# A minibinder for an XRE-family regulator from Microbacterium

The target is a Microbacterium transcriptional regulator with an XRE-family helix-turn-helix domain; the sequence used may be only part of the protein. Its site consists of an exposed strand and the helices and loops around it. A 65-residue minibinder meets this site with a helix and two strands.

Target sequence: MGIITQIARSRRRRGITAAQVAERTGLKTSNLYAIEQGRRSPTVETLERAAAGLGLRLLAVDIGELSFVSDFAEVIADYDADGAEEQAYRAFMRLNRQLAAAPATTQVLLTYTPPRPVTVEWDAALAGLVEWRLRQKDAPIPDWVEENLGLDAGHWEPWPSVRHTDPDVHLVPGPFRRRGIWIEAGELDAA

Starting binder: MLTRKERRRVKRARFLKREARSVLGEEDDDDVSDEELLKFEVFISPAELKIGGKLKRAVLIIFND

Co-folded model of the target and the binder:
């Protein structure tokens, strides 16, 4: 769901016509329609002006080399489809380290957009990770995380132990344990 | 009395409003009621934007002022 679609929906909900936005902003009505219909790609300046005409503020925040949770989910999905179990786990642990190091604002920005589904197990693992790390910094939890109830039954390990030890469920963080995803906090913090 | 879902929405709105004001170098009004925060519209979207002719990865935040 793109930002232009959200602006158009906000305009319609408020009962504001494109002509009214054009009058308020100095933008041409035809340009606004073309943008809303996807026929023209606006500049950031044009988006800011259109948003202002709706009583909205638009901010653009450069994320540098950071990756969204949705980016990690795509990588995990690709590795999982190839049977590359270790590589999927390592991608998950890279996301874990990124969230651990990030301040709360960055955590929210990187996790707000729902990832595309991977598998029931990986989706539960991603939701558990995001909840656990964000709660540690008192960051608000995204709806897609709250809506993920995890596995219906049983449990799952993102990478079965190669050290020949089963996870101790009492050391598994609550957000993971509630979803049936067995990974110990010590493993997440050591990586 | 707010529902559980409304409490989450209020918490998220208060957090994002404060952070957006901070990025803009503006003061945030801490006196905003929960009812007013339920009317706070915020959308966060990943984007690729041309800035100075270069394509950059960004996050767009739109909120009601």
């Amino acid at each position: 769901m793109g930002i232009i679609t959200q602006i158009a929906r906000s305009r319609r909900r408020r009962g504001i016509t494109a002509a009214q936005v054009a009058e308020r902003t100095g933008l041409k009505t035809s340009n606004l329609y073309a943008i809303e219909q996807g026929r023209r790609s606006p500049t950031v300046e044009t988006l800011e002006r259109a948003a202002a005409g709706l009583g909205l503020r638009l901010l653009a925040v450069d994320i540098g080399e950071l990756s969204f949770v949705s980016d990690f989910a795509e990588v995990i999905a690709d590795y999982d489809a190839d049977g590359a179990e270790e590589q999927a786990y390592r991608a998950f642990m890279r996301l874990n380290r990124q969230l651990a190091a990030a301040p709360a604002t960055t955590q929210v920005l990187l996790t707000y957009t729902p990832p595309r589904p991977v598998t029931v197990e990986w989706d539960a693992a991603l939701a558990g990770l995001v909840e656990w790390r964000l709660r540690q910094k008192d960051a608000p939890i995204p709806d897609w995380v709250e809506e993920n109830l995890g596995l219906d039954a049983g449990h799952w390990e993102p990478w079965p132990s190669v050290r020949h030890t089963d996870p101790d469920v009492h050391l598994v963080p609550g957000p993971f344990r509630r979803r049936g995803i067995w990974i110990e906090a010590g493993e997440l913090d050591a990586a | 009395m707010l529902t559980r879902k409304e409490r989450r929405r209020v918490k998220r709105a208060r957090f994002l409003k404060r952070e957006a004001r901070s990025v803009l170098g503006e003061e945030d009004d801490d006196d905003v009621s929960d009812e007013e925060l339920l009317k706070f519209e915020v959308f966060i979207s990943p984007a690729e934007l041309k800035i100075g002719g270069k394509l950059k990865r960004a996050v767009l935040i739109i909120f009601n002022d």

All structures and outcomes here come from computation, and no affinity has been measured. Each variant is compared with the working design, the best so far, and every swap is made in the binder.

## The helix and the paired strands

Problem: What does E19L do in the binder's first helix?

Solution: It is predicted to strengthen binding, and this variant becomes the working design. The glutamate hydrogen-bonds to the target's T105 and lies against it. Leucine gives up that bond but reaches both T105 and L109, which suggests that the patch prefers a nonpolar partner. Nearby, the binder's L16 settles against the target's Y112.

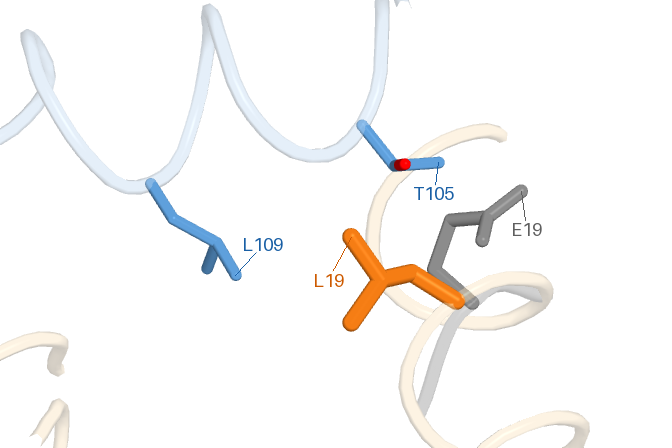
E19L beside the target's T105 and L109, with the old side chain gray, the new one orange and target residues blue. Here and below, any dashes link polar atoms that lie close in one sampled model; only those that persist from model to model count as bonds in the text.

Problem: How do F43R, I62G and F63H fare together in the strands?

Solution: They are predicted to impair binding severely and are dropped. Arginine replaces a ring resting on the target's I3 and Q6, bringing positive charge close to its R13. Glycine loses isoleucine's packing with the target's I3, I7, L56 and L58, while histidine loses the backbone pairing with its R57. The binder shifts position, and the blame cannot be assigned to one swap.

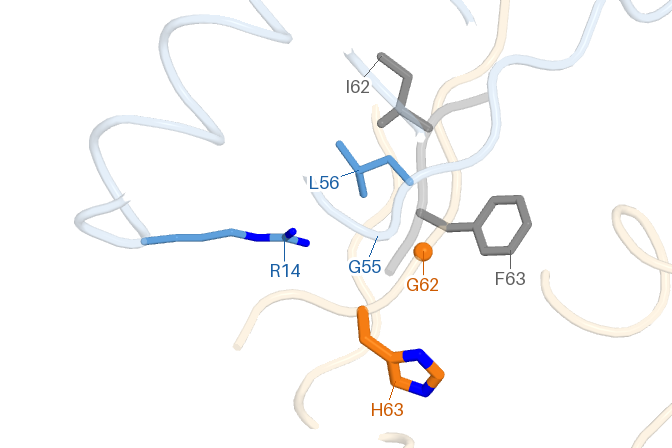
I62G and F63H near the target's R14, G55 and L56, with the old binder laid onto the new pose.

Problem: What comes of combining R8G, A58S and I62A?

Solution: Predicted binding is about the same, so the working design stands. Glycine gives up a salt bridge to the target's E146, and serine, like the alanine before it, only grazes the target. A62 keeps just I7 from the target's nonpolar cluster, while the binder's E41 gains a hydrogen bond to the target's S10. Losses and gains may offset each other.

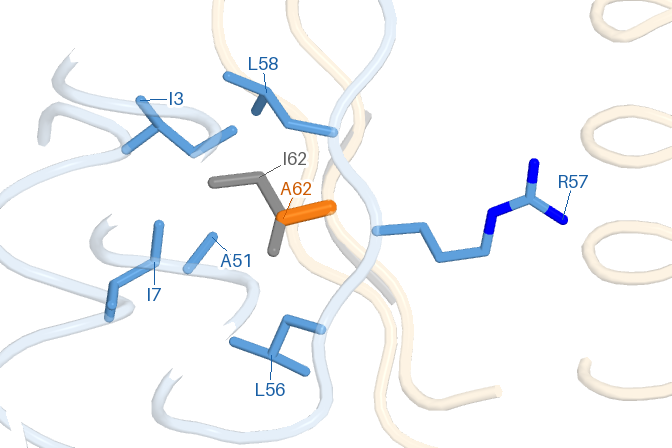
I62A with the target's I3, I7, L56 and L58.

Problem: What happens with R12Y in the first helix?

Solution: The swap is computed to be unfavorable and is not kept. Arginine lies against the target's Y112 and P140 and forms a salt bridge with D143. Tyrosine extends the packing to V108, I141 and P142 but cannot supply the charge. The charge pair seems to be worth more than the added surface, though the binder's I44 also loses a backbone hydrogen bond to the target's T113.

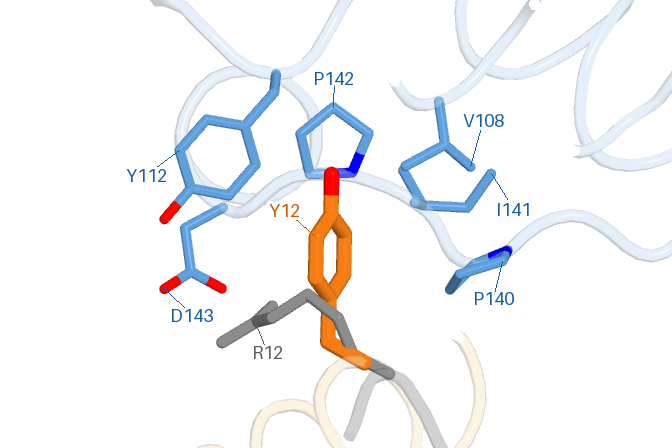
R12Y among the target's V108, Y112, P140, I141, P142 and D143.

## The second strand and its neighbors

Problem: What is the joint effect of E41G, A58I and N64T?

Solution: The predicted effect is negative, and the swaps are set aside. Glycine removes the first strand's salt bridge to the target's R13. In the second strand, isoleucine still only brushes the target, while threonine gains packing against its L56. The lost charge pair and glycine's poor fit to strands are plausible causes, but no swap is tested alone.

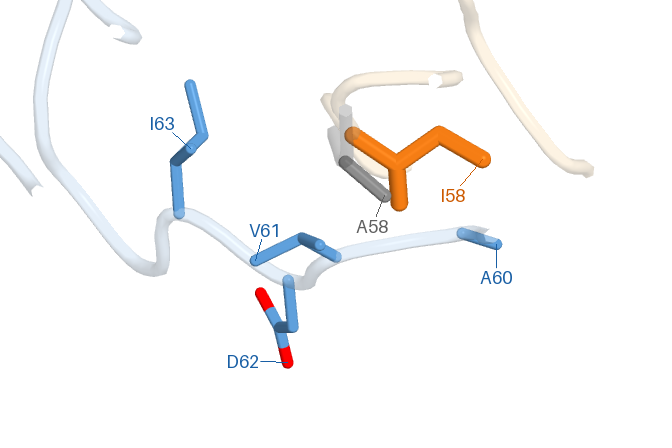
A58I opposite the target's A60, V61, D62 and I63.

Problem: How does F63L affect the end of the second strand?

Solution: This variant is expected to be a weaker binder, so phenylalanine stays. Both residues pair through the backbone with the target's R57 and rest against R57 and L59. The contacts do not explain the difference, although a flat ring may cover those side chains better.

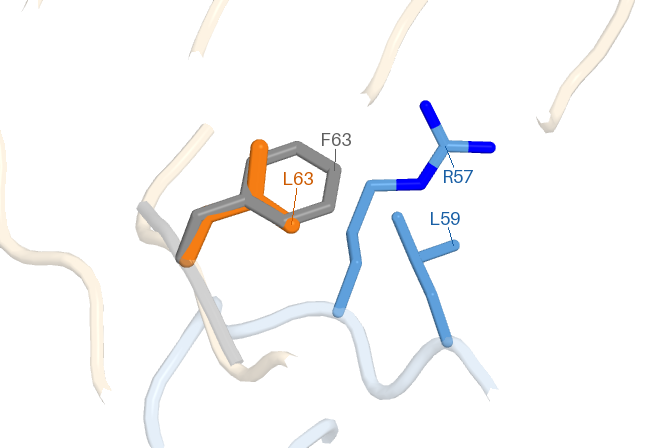
F63L next to the target's R57 and L59.

Problem: What does L19A do in the neighboring helix?

Solution: It is predicted to weaken binding, and leucine is retained. Alanine hardly reaches the target's T105 and loses L109, while the binder's L16 loses contact with the target's Y112. Together with E19L, this suggests that the position needs nonpolar bulk, and that removing the charge is not enough.

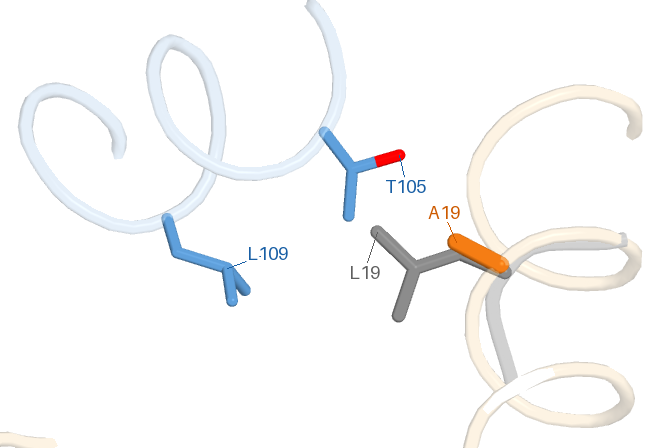
L19A facing the target's T105 and L109.

Problem: How does the pair A58V and V59A fare?

Solution: The pair is computed to be favorable and joins the working design. V58 packs against the target's A60, V61 and D62, where alanine made only glancing contact. A59 keeps the backbone pairing with the target's V61 and the contact with F68, but gives up I63 and L109. The binder's K56 also gains a salt bridge to the target's D62. Moving bulk between neighbors may seat the strand better, though neither swap can be credited alone.

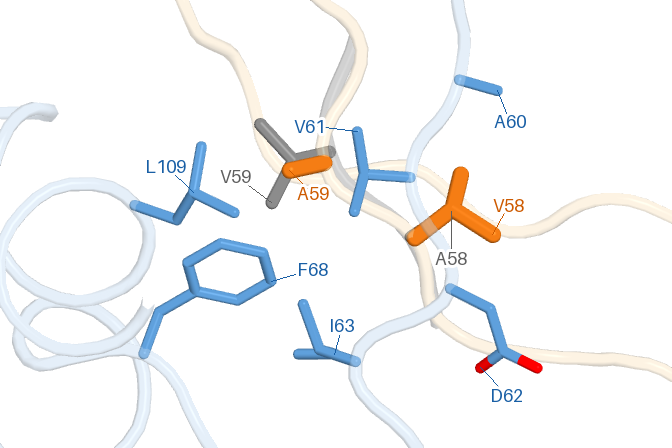
A58V and V59A with the target's A60, V61, D62, I63, F68 and L109.

Problem: What follows from K11R together with V58T?

Solution: The predicted effect is neutral, and neither is adopted here. Arginine keeps lysine's salt bridge to the target's D138 and adds a hydrogen bond to its backbone. Threonine packs only on the target's V61, losing A60 and D62. Meanwhile, the binder's R57 trades contact with the target's F68 for a hydrogen bond to the backbone of L66.

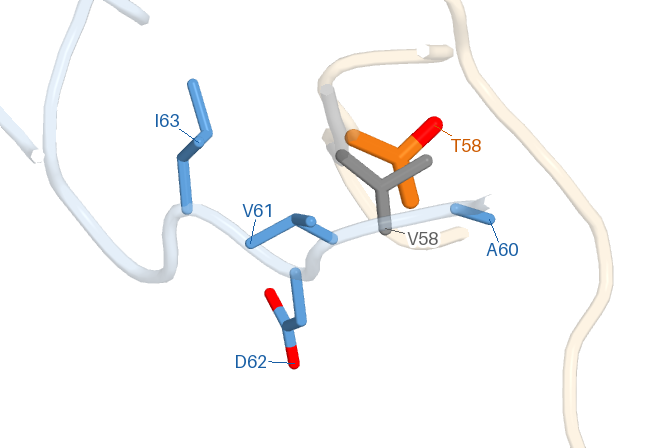
V58T beside the target's A60, V61, D62 and I63.

Problem: What does V58T do by itself?

Solution: It leaves predicted binding essentially unchanged, and the working design keeps valine. Packing again narrows to the target's V61, and the binder's R57 makes the same trade. Threonine shares valine's branched, strand-friendly shape, which probably makes it an even substitute.

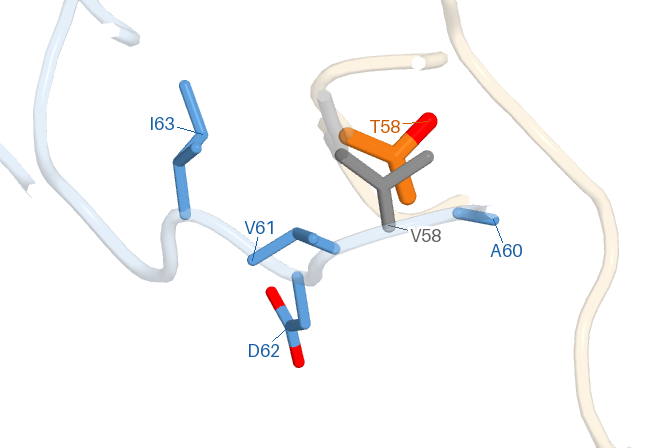
V58T alone, opposite the target's strand from A60 to I63.

## The loop and the flanks of the site

Problem: Does S33D, in a binder loop, change anything?

Solution: It is computed to be neutral and is left out. Neither serine nor aspartate makes lasting contact with the target, so the added charge apparently has nothing to act on.

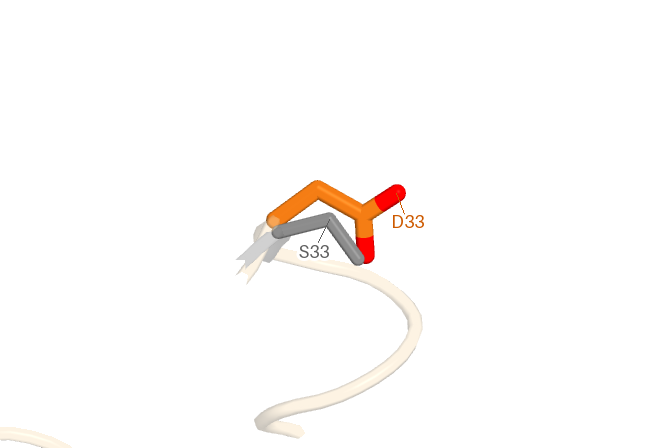
S33D, with no target residue near enough to be drawn.

Problem: What is the effect of F43V in the first strand?

Solution: The variant is expected to bind about as well, and phenylalanine remains. Both side chains rest against the target's Q6, so this contact does not seem to require an aromatic ring.

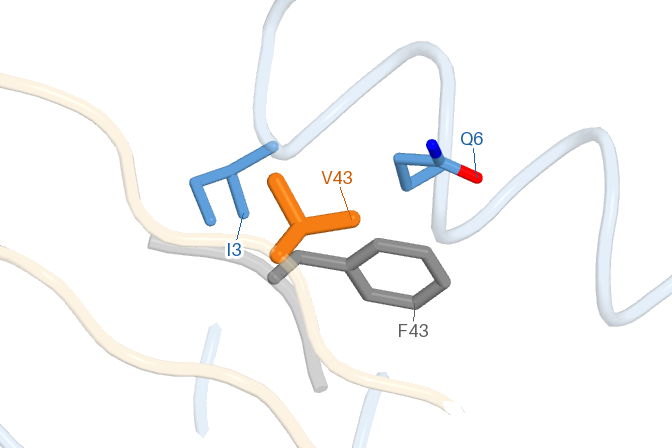
F43V near the target's I3 and Q6.

Problem: How do S22R, V23E and V58T fare as a set?

Solution: No clear change in binding is predicted, and the set is not carried forward. Arginine skims the target's T105, where serine had no steady contact. Glutamate keeps valine's packing on the target's L59 and V61, presumably through the nonpolar stem of its side chain. T58 again packs only on V61.

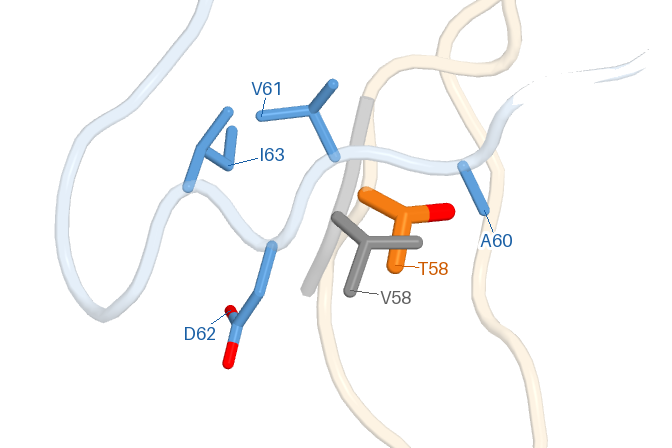
V58T from this set, with the target's A60, V61, D62 and I63.

Problem: What happens when A20I, V58T and I62A are combined?

Solution: They are predicted to improve binding, and all three enter the working design. I20, like alanine, only brushes the target's L59, while T58 packs on its A60 and V61. A62 keeps the target's I3 and I7 but releases L56 and L58, and the binder's E41 and F43 both gain contact with the target's S10.

The smaller residue at 62 may let the first strand settle closer, since the S10 hydrogen bond also appears in the earlier variant containing I62A. That variant is neutral, however, as is V58T alone, and A20I is never isolated. The gain therefore belongs to the combination.

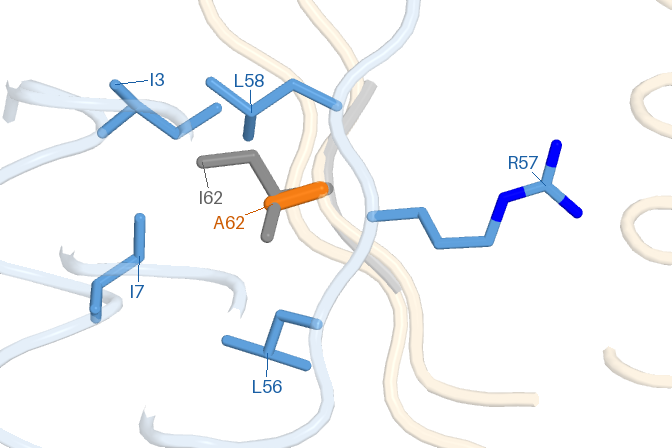
I62A with the target's I3, I7, L56, R57 and L58.

Problem: What does K11R do on its own?

Solution: It makes no appreciable difference to predicted binding, so lysine stays. The salt bridge to the target's D138 gives way to a hydrogen bond with that residue's backbone, apparently an even exchange.

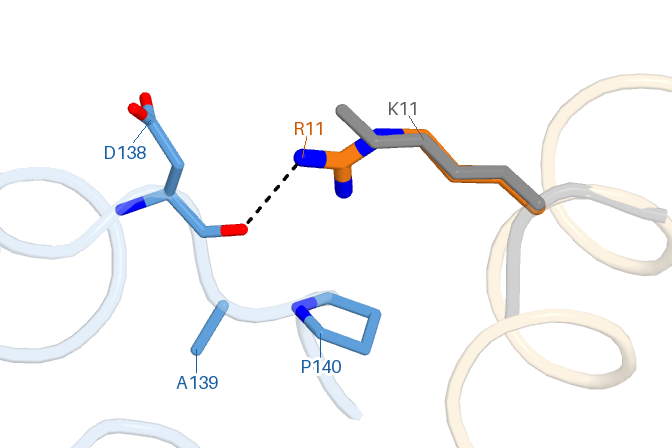
K11R by the target's D138, A139 and P140.

## The interface as a whole

The best design differs from the start by E19L, A20I, A58T, V59A and I62A. It is expected to be a much stronger binder, and its interface is modelled with confidence.

Final binder: MLTRKERRRVKRARFLKRLIRSVLGEEDDDDVSDEELLKFEVFISPAELKIGGKLKRTALIAFND

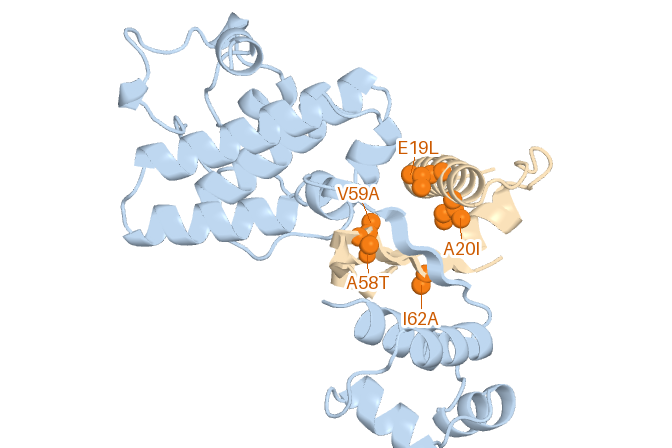
The final complex, with the target pale blue, the binder pale orange and the side chains that differ from the start as orange spheres.

The predictions favor a binder that pairs its strand with the target's exposed one, joining binder positions 57, 59, 61 and 63 to the target's I63, V61, L59 and R57 through the backbone. Along that strand, they favor phenylalanine at 63 and, in the combinations tried, valine or threonine at 58 with alanine at 59 and 62.

On the binder's helix, the predictions favor a sizeable nonpolar residue at 19 against the target's T105 and L109, alongside F15 and L16. They also favor arginine at 12 opposite the target's D143, and accept lysine or arginine at 11 near its D138. The binder's E41 complements the target's R13, while 43 accepts phenylalanine or valine.

The choices to avoid, by these predictions, are glutamate or alanine at 19, tyrosine at 12 and leucine at 63. Glycine at 41 and the trio of arginine at 43, glycine at 62 and histidine at 63 also deserve caution, although the evidence against them comes only from combined swaps.